User: This site on bacterial large ribosomal subunit protein uL23 mixes exposed hydrophobic side chains with charged ones, so a nanobody has to cover greasy surface without stranding a charge.

The target is: MKDPRDIIIAPHISERSMMDMEEKGWYTFKVALKSNKTEIKSAIEEIFDVAVEKVTTNRMPGKKRRMGHTQGRTPKWKKARVKLAEGDRIEIFEGV

The starting nanobody is: QVQLVESGGGLVQAGGSLRLSCAASGFDFDKHAMHWYRQAPGKEREWVAAIRNRRGITHYADSVKGRFTISRDNAKNTVYLQMNSLKPEDTAVYYCNVIFIDSDYDMEDYWGQGTQVTVSS

Predicted complex (target, then binder):
């Protein structure tokens, strides 16, 4: 099995992801571009000791960037949304 | 505060065994998966094994599967790594680890100080 932290890179915060967490119990993460739903589910469960009910993924395009007559993009990334089983949560740890 | 303290490392001949311990404090041990990592000289830190509290589910890196066994004792807030059939390639500092999402909404690792394992030929 691969290191779960090679699959799950960071939580993804946006206005939409905060609303989804508050309203629907969905958590959003930036994940390895080549990861699949099965790997993501296992990694989240292993890192946070929770049961994952559903995973959806979207490959996110880089943002367009114009420089003179050329057009470039920031790197692509993969967004994963995970729904935890009822009663499971990933709580924020304050450390103190 | 979160505190992880590894122990049980030492010098052992190839083919031998060691049992590592990691005492944990400062968080709700019963609600978190625990991990072992290792770092050999000149190499990057490498994941070794994980144990969830949920049903005691365990996972292992391919390099140690069948030789190492991770376990936990929730009454003692302690995680263990039983290492059998040790090879010189297992020589490393071994670290206990737990991961949280912190108040800045980042993944935060906590590490112990590590315990040295040296496997002689």

How do they meet?

Reply: The binder's CDR3 lies across hydrophobic target residues including Phe48, Ile92 and Phe93, while CDR2 faces the target's Glu45, Glu46 and Asp49. Numbering is sequential along each chain, not by an antibody scheme. All structures and binding changes here are computed, not measured in a lab.

User: Do isoleucine 99 to alanine and aspartate 106 to arginine push the binder's affinity up or down?

Reply: Up, by prediction, so this mutant becomes the baseline. Ile99 rests against the target's Arg5 and Ile47, whereas alanine only grazes them, and position 106 stays peripheral. Binder His35 gains a hydrogen bond to the target's Glu46 backbone, perhaps reflecting a better fit, though neither edit can be credited alone.

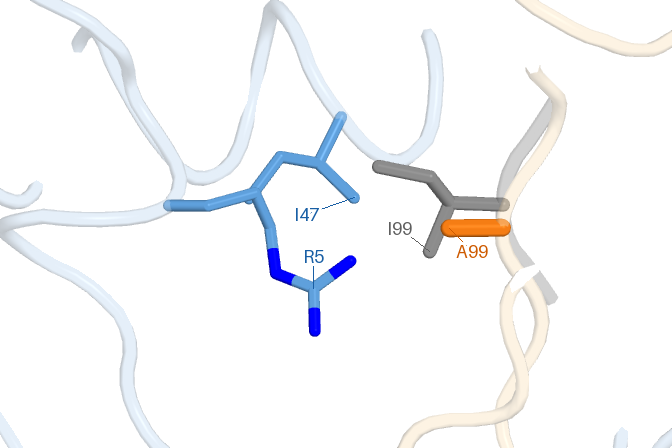
Isoleucine 99 to alanine, with the old side chain gray, the new one orange, and target Arg5 and Ile47 blue. Dashes in these pictures mark polar contacts in a single prediction; only those that persist from model to model count as bonds in the text.

User: Tell me plainly whether arginine 52 to isoleucine with histidine 59 to tyrosine helps or harms binding.

Reply: It harms predicted binding, and the baseline stays. Isoleucine cannot reproduce Arg52's salt bridge to target Asp49 or its hydrogen bonds to the target backbone. Tyr59 also loses histidine's hydrogen bond to target Glu46. Packing alone seems insufficient on this acidic patch.

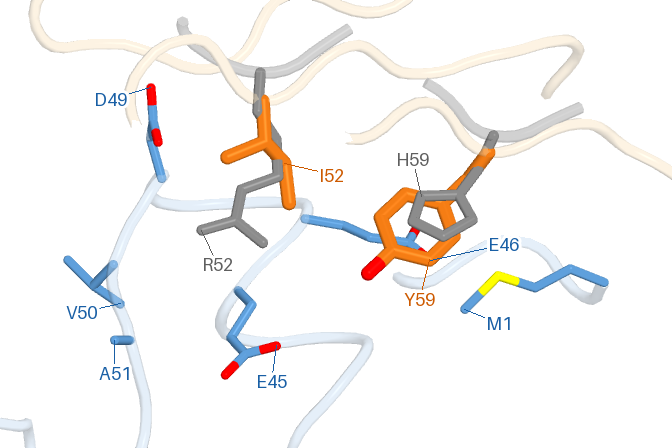
Arginine 52 to isoleucine and histidine 59 to tyrosine, beside target Glu45, Glu46 and Asp49.

User: Quick check on phenylalanine 27 to isoleucine and arginine 54 to threonine: gain, loss, or wash?

Reply: A predicted loss. Thr54 hydrogen-bonds to target Asp49 but gives up arginine's salt bridge to target Asp88, probably a poor trade. Position 27 also loses a faint contact with target Phe93.

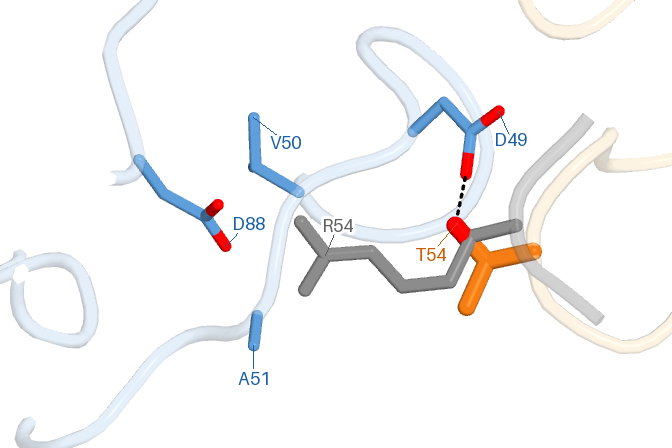
Arginine 54 to threonine, with target Asp49 and Asp88.

User: Which way does affinity move with arginine 54 to serine, aspartate 102 to threonine and tyrosine 105 to glycine?

Reply: Down, as modelled. The bridge to target Asp88 goes again, and glycine has no side chain to replace the ring covering target Ile13, Met18, Met21 and Ile92. Either loss could matter. Position 102 remains marginal.

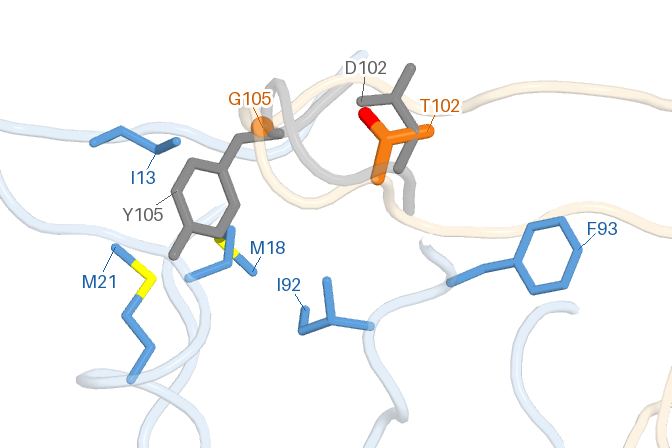
Tyrosine 105 to glycine and aspartate 102 to threonine, near target Ile13, Met18, Met21 and Ile92.

User: Does aspartate 102 to tryptophan with methionine 107 to glutamine help or harm?

Reply: It harms predicted binding greatly, leaving no reliable placement for the binder. In the baseline, Met107 nestles against target Arg5, Pro11 and Phe48. A polar amide may suit that spot poorly, or tryptophan may crowd the loop.

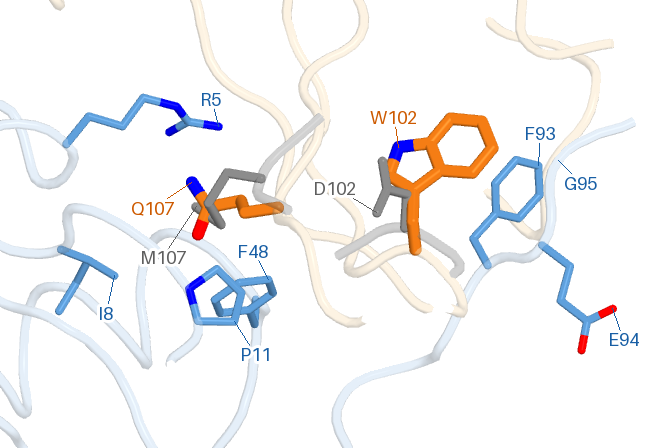
Methionine 107 to glutamine and aspartate 102 to tryptophan, with target Arg5, Pro11, Phe48 and Phe93.

User: Arginine 106 to lysine plus aspartate 109 to lysine: gain, loss, or wash?

Reply: A large computed loss, with the new contacts too uncertain to read. Asp109 forms a salt bridge with target Arg5, so lysine there would plausibly turn attraction into repulsion. The edit at 106 conserves charge and seems less suspect.

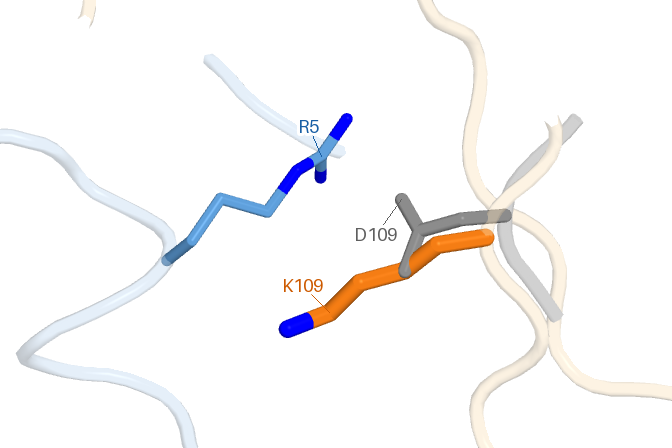
Aspartate 109 to lysine, with target Arg5.

User: What's your opinion of glycine 26 to phenylalanine and tyrosine 110 to tryptophan: affinity up or down?

Reply: Neither direction, the prediction suggests, so neither is kept. Trp110 only skims target Phe93, where tyrosine sits snugly, and position 26 loses its light touch there. That loosening appears tolerable.

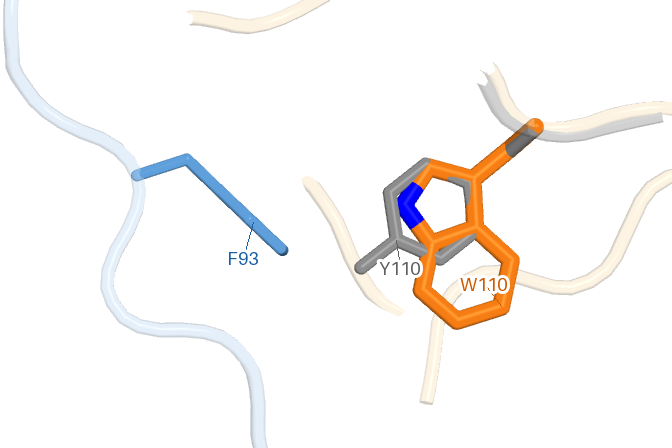
Tyrosine 110 to tryptophan, beside target Phe93.

User: Plainly, do asparagine 53 to arginine and serine 103 to isoleucine help or harm?

Reply: They harm modelled binding severely. Both positions keep their backbone hydrogen bonds, to target Asp49 and Phe93 respectively. Ile103 adds contact with target Ile92, while binder Tyr110 stops resting on target Phe93. These changes don't explain so large a drop.

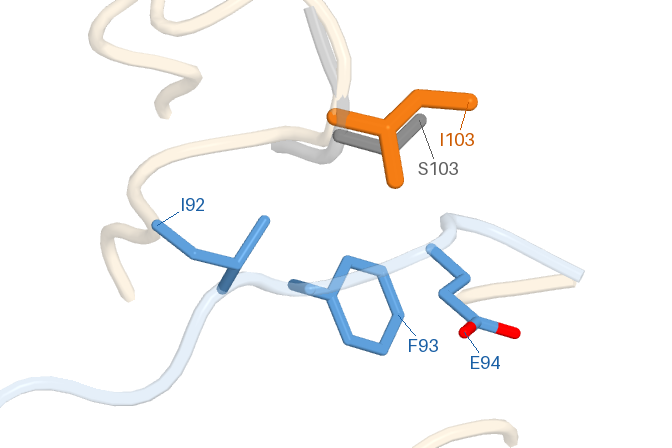
Serine 103 to isoleucine, with target Ile92, Phe93 and Glu94.

User: Are alanine 50 to aspartate, phenylalanine 100 to valine and isoleucine 101 to tryptophan a gain, loss, or wash?

Reply: A heavy predicted loss, without a dependable bound structure. Ile101 fills a hydrophobic pocket of target Pro11, Phe29, Phe48, Ile90 and Ile92, where tryptophan may not fit. Valine also removes a ring from beside target Phe93, and Asp50 would put an acid near target Glu46.

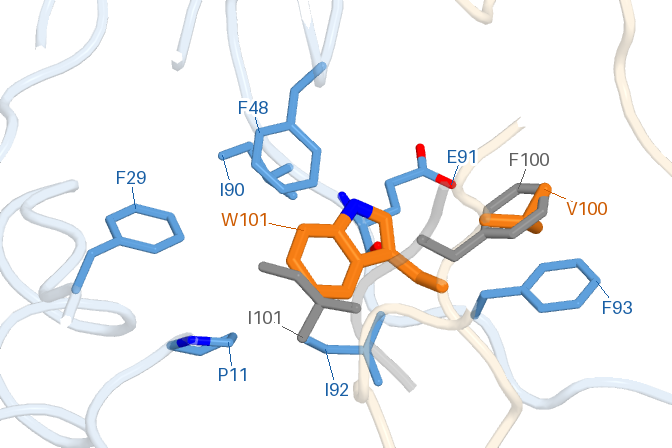
Isoleucine 101 to tryptophan and phenylalanine 100 to valine, laid onto the baseline's pose, with target Phe29, Phe48, Ile92 and Phe93.

User: Do isoleucine 51 to threonine, arginine 52 to tyrosine and phenylalanine 100 to tyrosine raise or lower affinity?

Reply: They lower expected affinity sharply, and no convincing pose emerges. Tyrosine lacks the charge that Arg52 offers target Asp49. Ile51 has no stable target contact, though replacing it might disturb the loop, and the effect of a new hydroxyl near target Phe93 cannot be separated out.

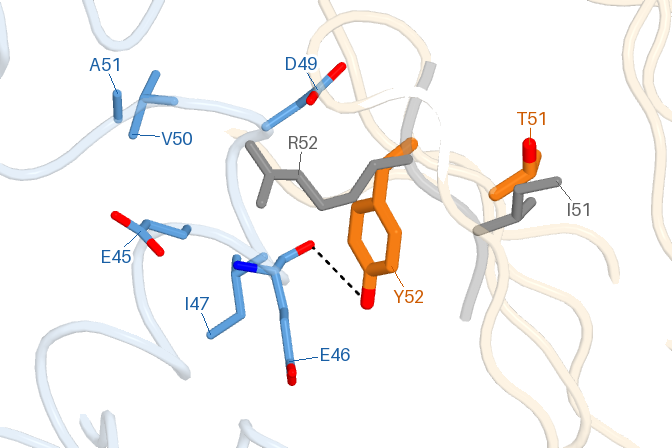
Arginine 52 to tyrosine and isoleucine 51 to threonine, near target Glu45, Glu46 and Asp49.

User: Tell me whether glycine 26 to proline, alanine 50 to leucine and tyrosine 105 to phenylalanine help or harm.

Reply: They harm, by prediction. Leu50 now presses on target Glu46, while binder His35 and Arg52 lose their packing there, which suggests crowding. Phe105 keeps tyrosine's partners, Pro26 makes no lasting contact, and binder Asp28 comes close to the like charge of target Glu91.

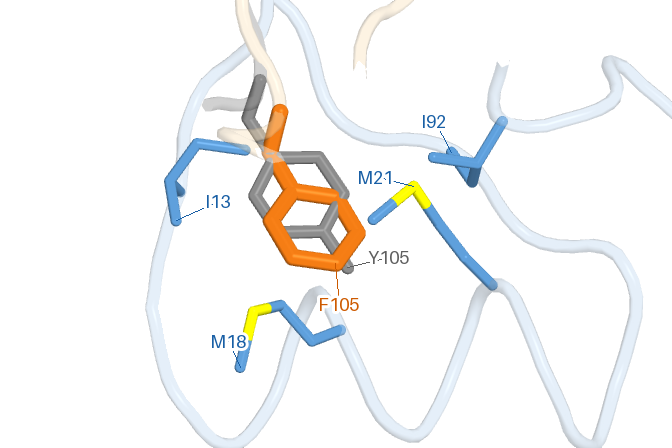
Tyrosine 105 to phenylalanine, with target Ile13, Met18, Met21 and Ile92.

User: Sanity check on aspartate 28 to threonine, aspartate 30 to serine and histidine 32 to arginine: gain, loss, or wash?

Reply: A predicted gain, and all three enter the baseline. Positions 28 and 30 make no persistent contact before or after. His32 brushes target Asp49, and arginine also reaches lightly to target Phe48 and Glu91. A more positive CDR1 may suit this acidic neighbourhood.

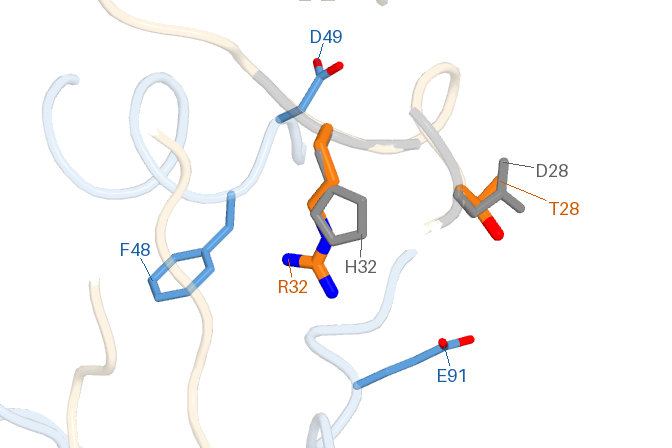
Histidine 32 to arginine and aspartate 28 to threonine, with target Phe48, Asp49 and Glu91.

User: Is affinity up or down with isoleucine 101 to phenylalanine and aspartate 109 to glutamine?

Reply: Far down, as computed, with the binder's placement unresolved. A rigid ring may be too bulky for the pocket Ile101 occupies, and neutral glutamine cannot keep the salt bridge to target Arg5. Either could be responsible.

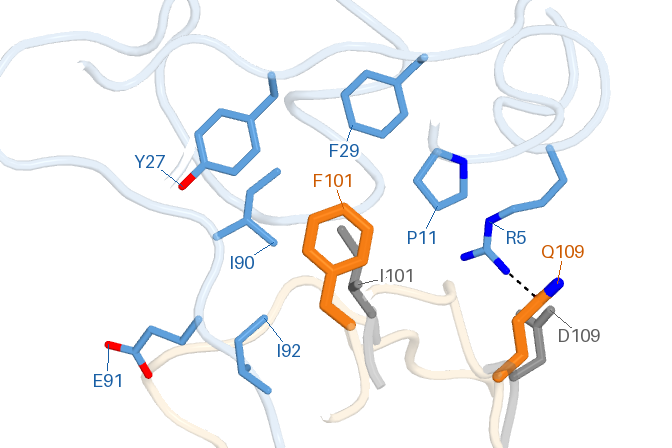
Isoleucine 101 to phenylalanine and aspartate 109 to glutamine, with target Arg5, Pro11, Phe29 and Ile92.

User: Does alanine 33 to leucine with aspartate 102 to serine help or harm?

Reply: It does major harm to predicted binding, and yields no trustworthy pose. Ala33 lies just within reach of target Glu46, Ile47 and Asp49, so leucine may lack room. Asp102 only fringes the interface, though its edit can't be excluded.

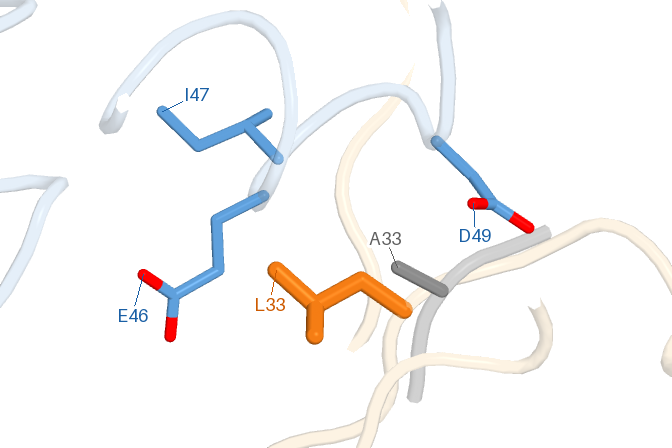
Alanine 33 to leucine, beside target Glu46, Ile47 and Asp49.

User: Gain, loss, or wash for tyrosine 105 to phenylalanine, aspartate 109 to asparagine and tyrosine 110 to tryptophan?

Reply: A modelled loss. Asn109 hydrogen-bonds to target Arg5, as binder Asn97 now does, but neutral partners may not replace the salt bridge. Phe105 retains its contacts, while Trp110 leaves target Phe93 and framework hydrogen bonds to target Met1 disappear, so the cause may be shared.

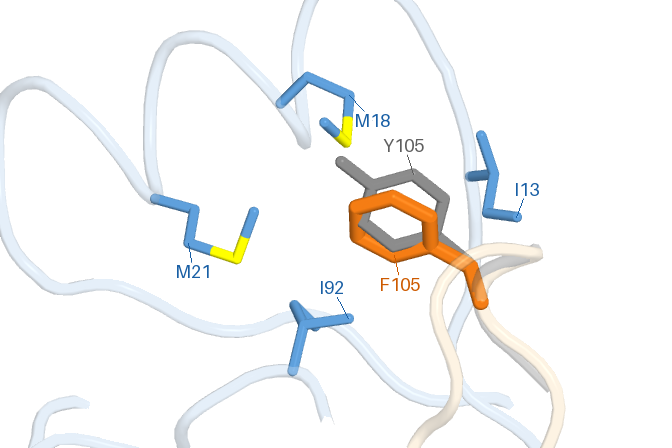
Tyrosine 105 to phenylalanine, near target Ile13, Met18, Met21 and Ile92.

User: Which way do phenylalanine 100 to proline, aspartate 102 to lysine and tyrosine 105 to tryptophan push affinity?

Reply: Steeply down in the prediction, with no credible complex to inspect. Proline removes the ring lying against target Phe93 and may distort the backbone beside binder Ile101. The charge reversal at 102 and extra bulk at 105 could contribute too.

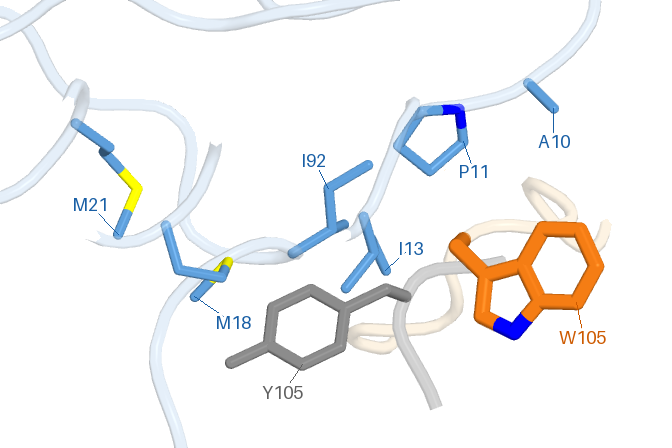
Tyrosine 105 to tryptophan, with target Ile13, Met18, Met21 and Ile92.

User: Plainly, does asparagine 53 to serine with aspartate 102 to threonine help or harm?

Reply: It helps predicted binding, and both join the baseline. Ser53 keeps the backbone hydrogen bond to target Asp49, and Thr102, like aspartate, grazes target Ile92 and Phe93. The benefit may be indirect, since binder Arg32 now hydrogen-bonds to the target's Ile47 backbone and settles against its Phe48.

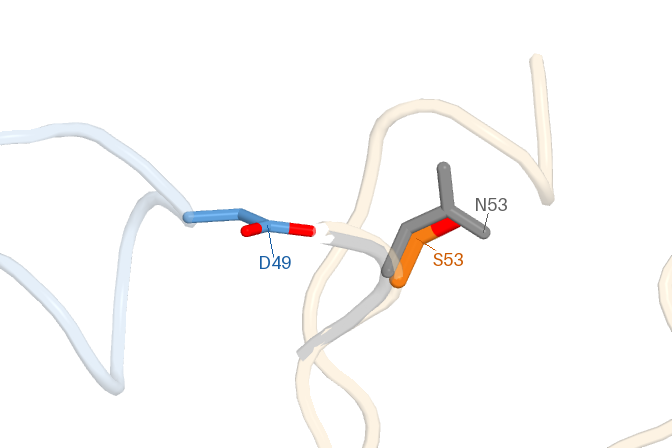
Asparagine 53 to serine, with target Asp49.

User: Quick check on lysine 31 to serine, phenylalanine 100 to methionine and glutamate 108 to valine: gain, loss, or wash?

Reply: A computed wash, so the baseline stands. Methionine takes over phenylalanine's contact with target Phe93, and positions 31 and 108 still engage little or nothing. Binder Phe27 and Tyr105 gain packing, perhaps offsetting Arg32's lost hold on target Ile47 and Phe48.

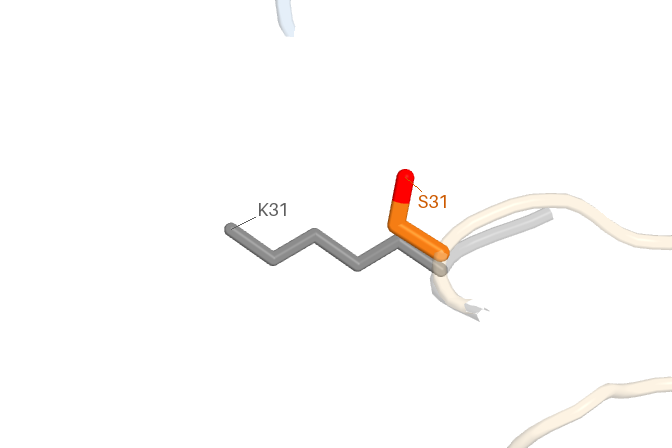
Lysine 31 to serine, with no target residue near enough to draw.

User: Do glycine 26 to glutamine, arginine 52 to isoleucine and phenylalanine 100 to tyrosine send affinity up or down?

Reply: Far down, by prediction. Ile52 forfeits the salt bridge to target Asp49 and the hydrogen bond to the target's Val50 backbone, a likely cause given the other replacements there. Tyr100 still meets target Phe93, but Gln26 sits clear and the binder's N-terminus loses its packing.

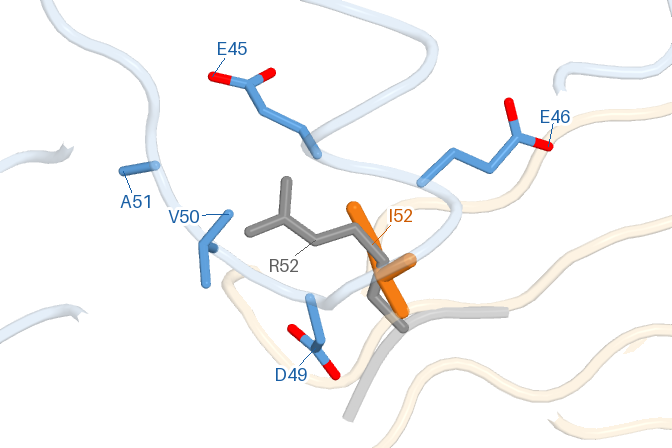
Arginine 52 to isoleucine, with target Glu46, Asp49 and Val50.

User: Which design comes out best overall?

Reply: The current baseline: QVQLVESGGGLVQAGGSLRLSCAASGFTFSKRAMHWYRQAPGKEREWVAAIRSRRGITHYADSVKGRFTISRDNAKNTVYLQMNSLKPEDTAVYYCNVAFITSDYRMEDYWGQGTQVTVSS

It carries Thr28, Ser30, Arg32, Ser53, Ala99, Thr102 and Arg106. It is predicted to bind far better than the start, with moderate confidence in the interface.

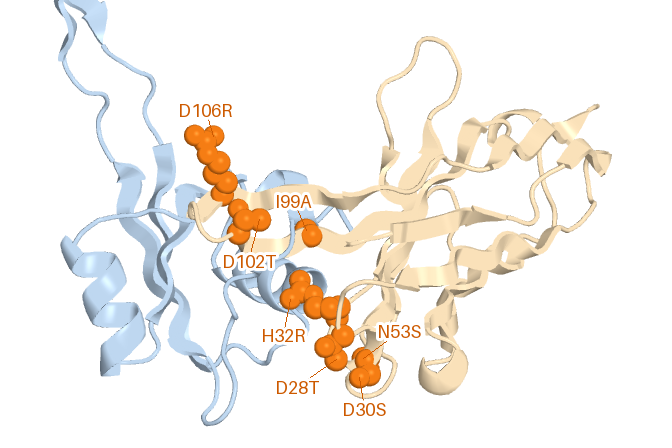
The whole final complex, with the target pale blue, the binder pale orange and side chains that differ from the start as orange spheres.

User: What does this target want from a binder?

Reply: The predictions favor a hydrophobic CDR3 flanked by matched charges. On the binder, that means aliphatic Ile101 in the pocket, Met107 against target Pro11 and Phe48, tyrosine at 105, and phenylalanine or possibly methionine at 100. Binder Arg52 and Arg54 pair with target Asp49 and Asp88, and binder Asp109 with target Arg5. A less acidic CDR1 carrying Arg32 is favored too.

They disfavor removing those salt bridges, putting aromatics at 101, making 107 polar, or enlarging the binder's alanines at 33 and 50. Because every mutant combines edits, each of these preferences remains an inference.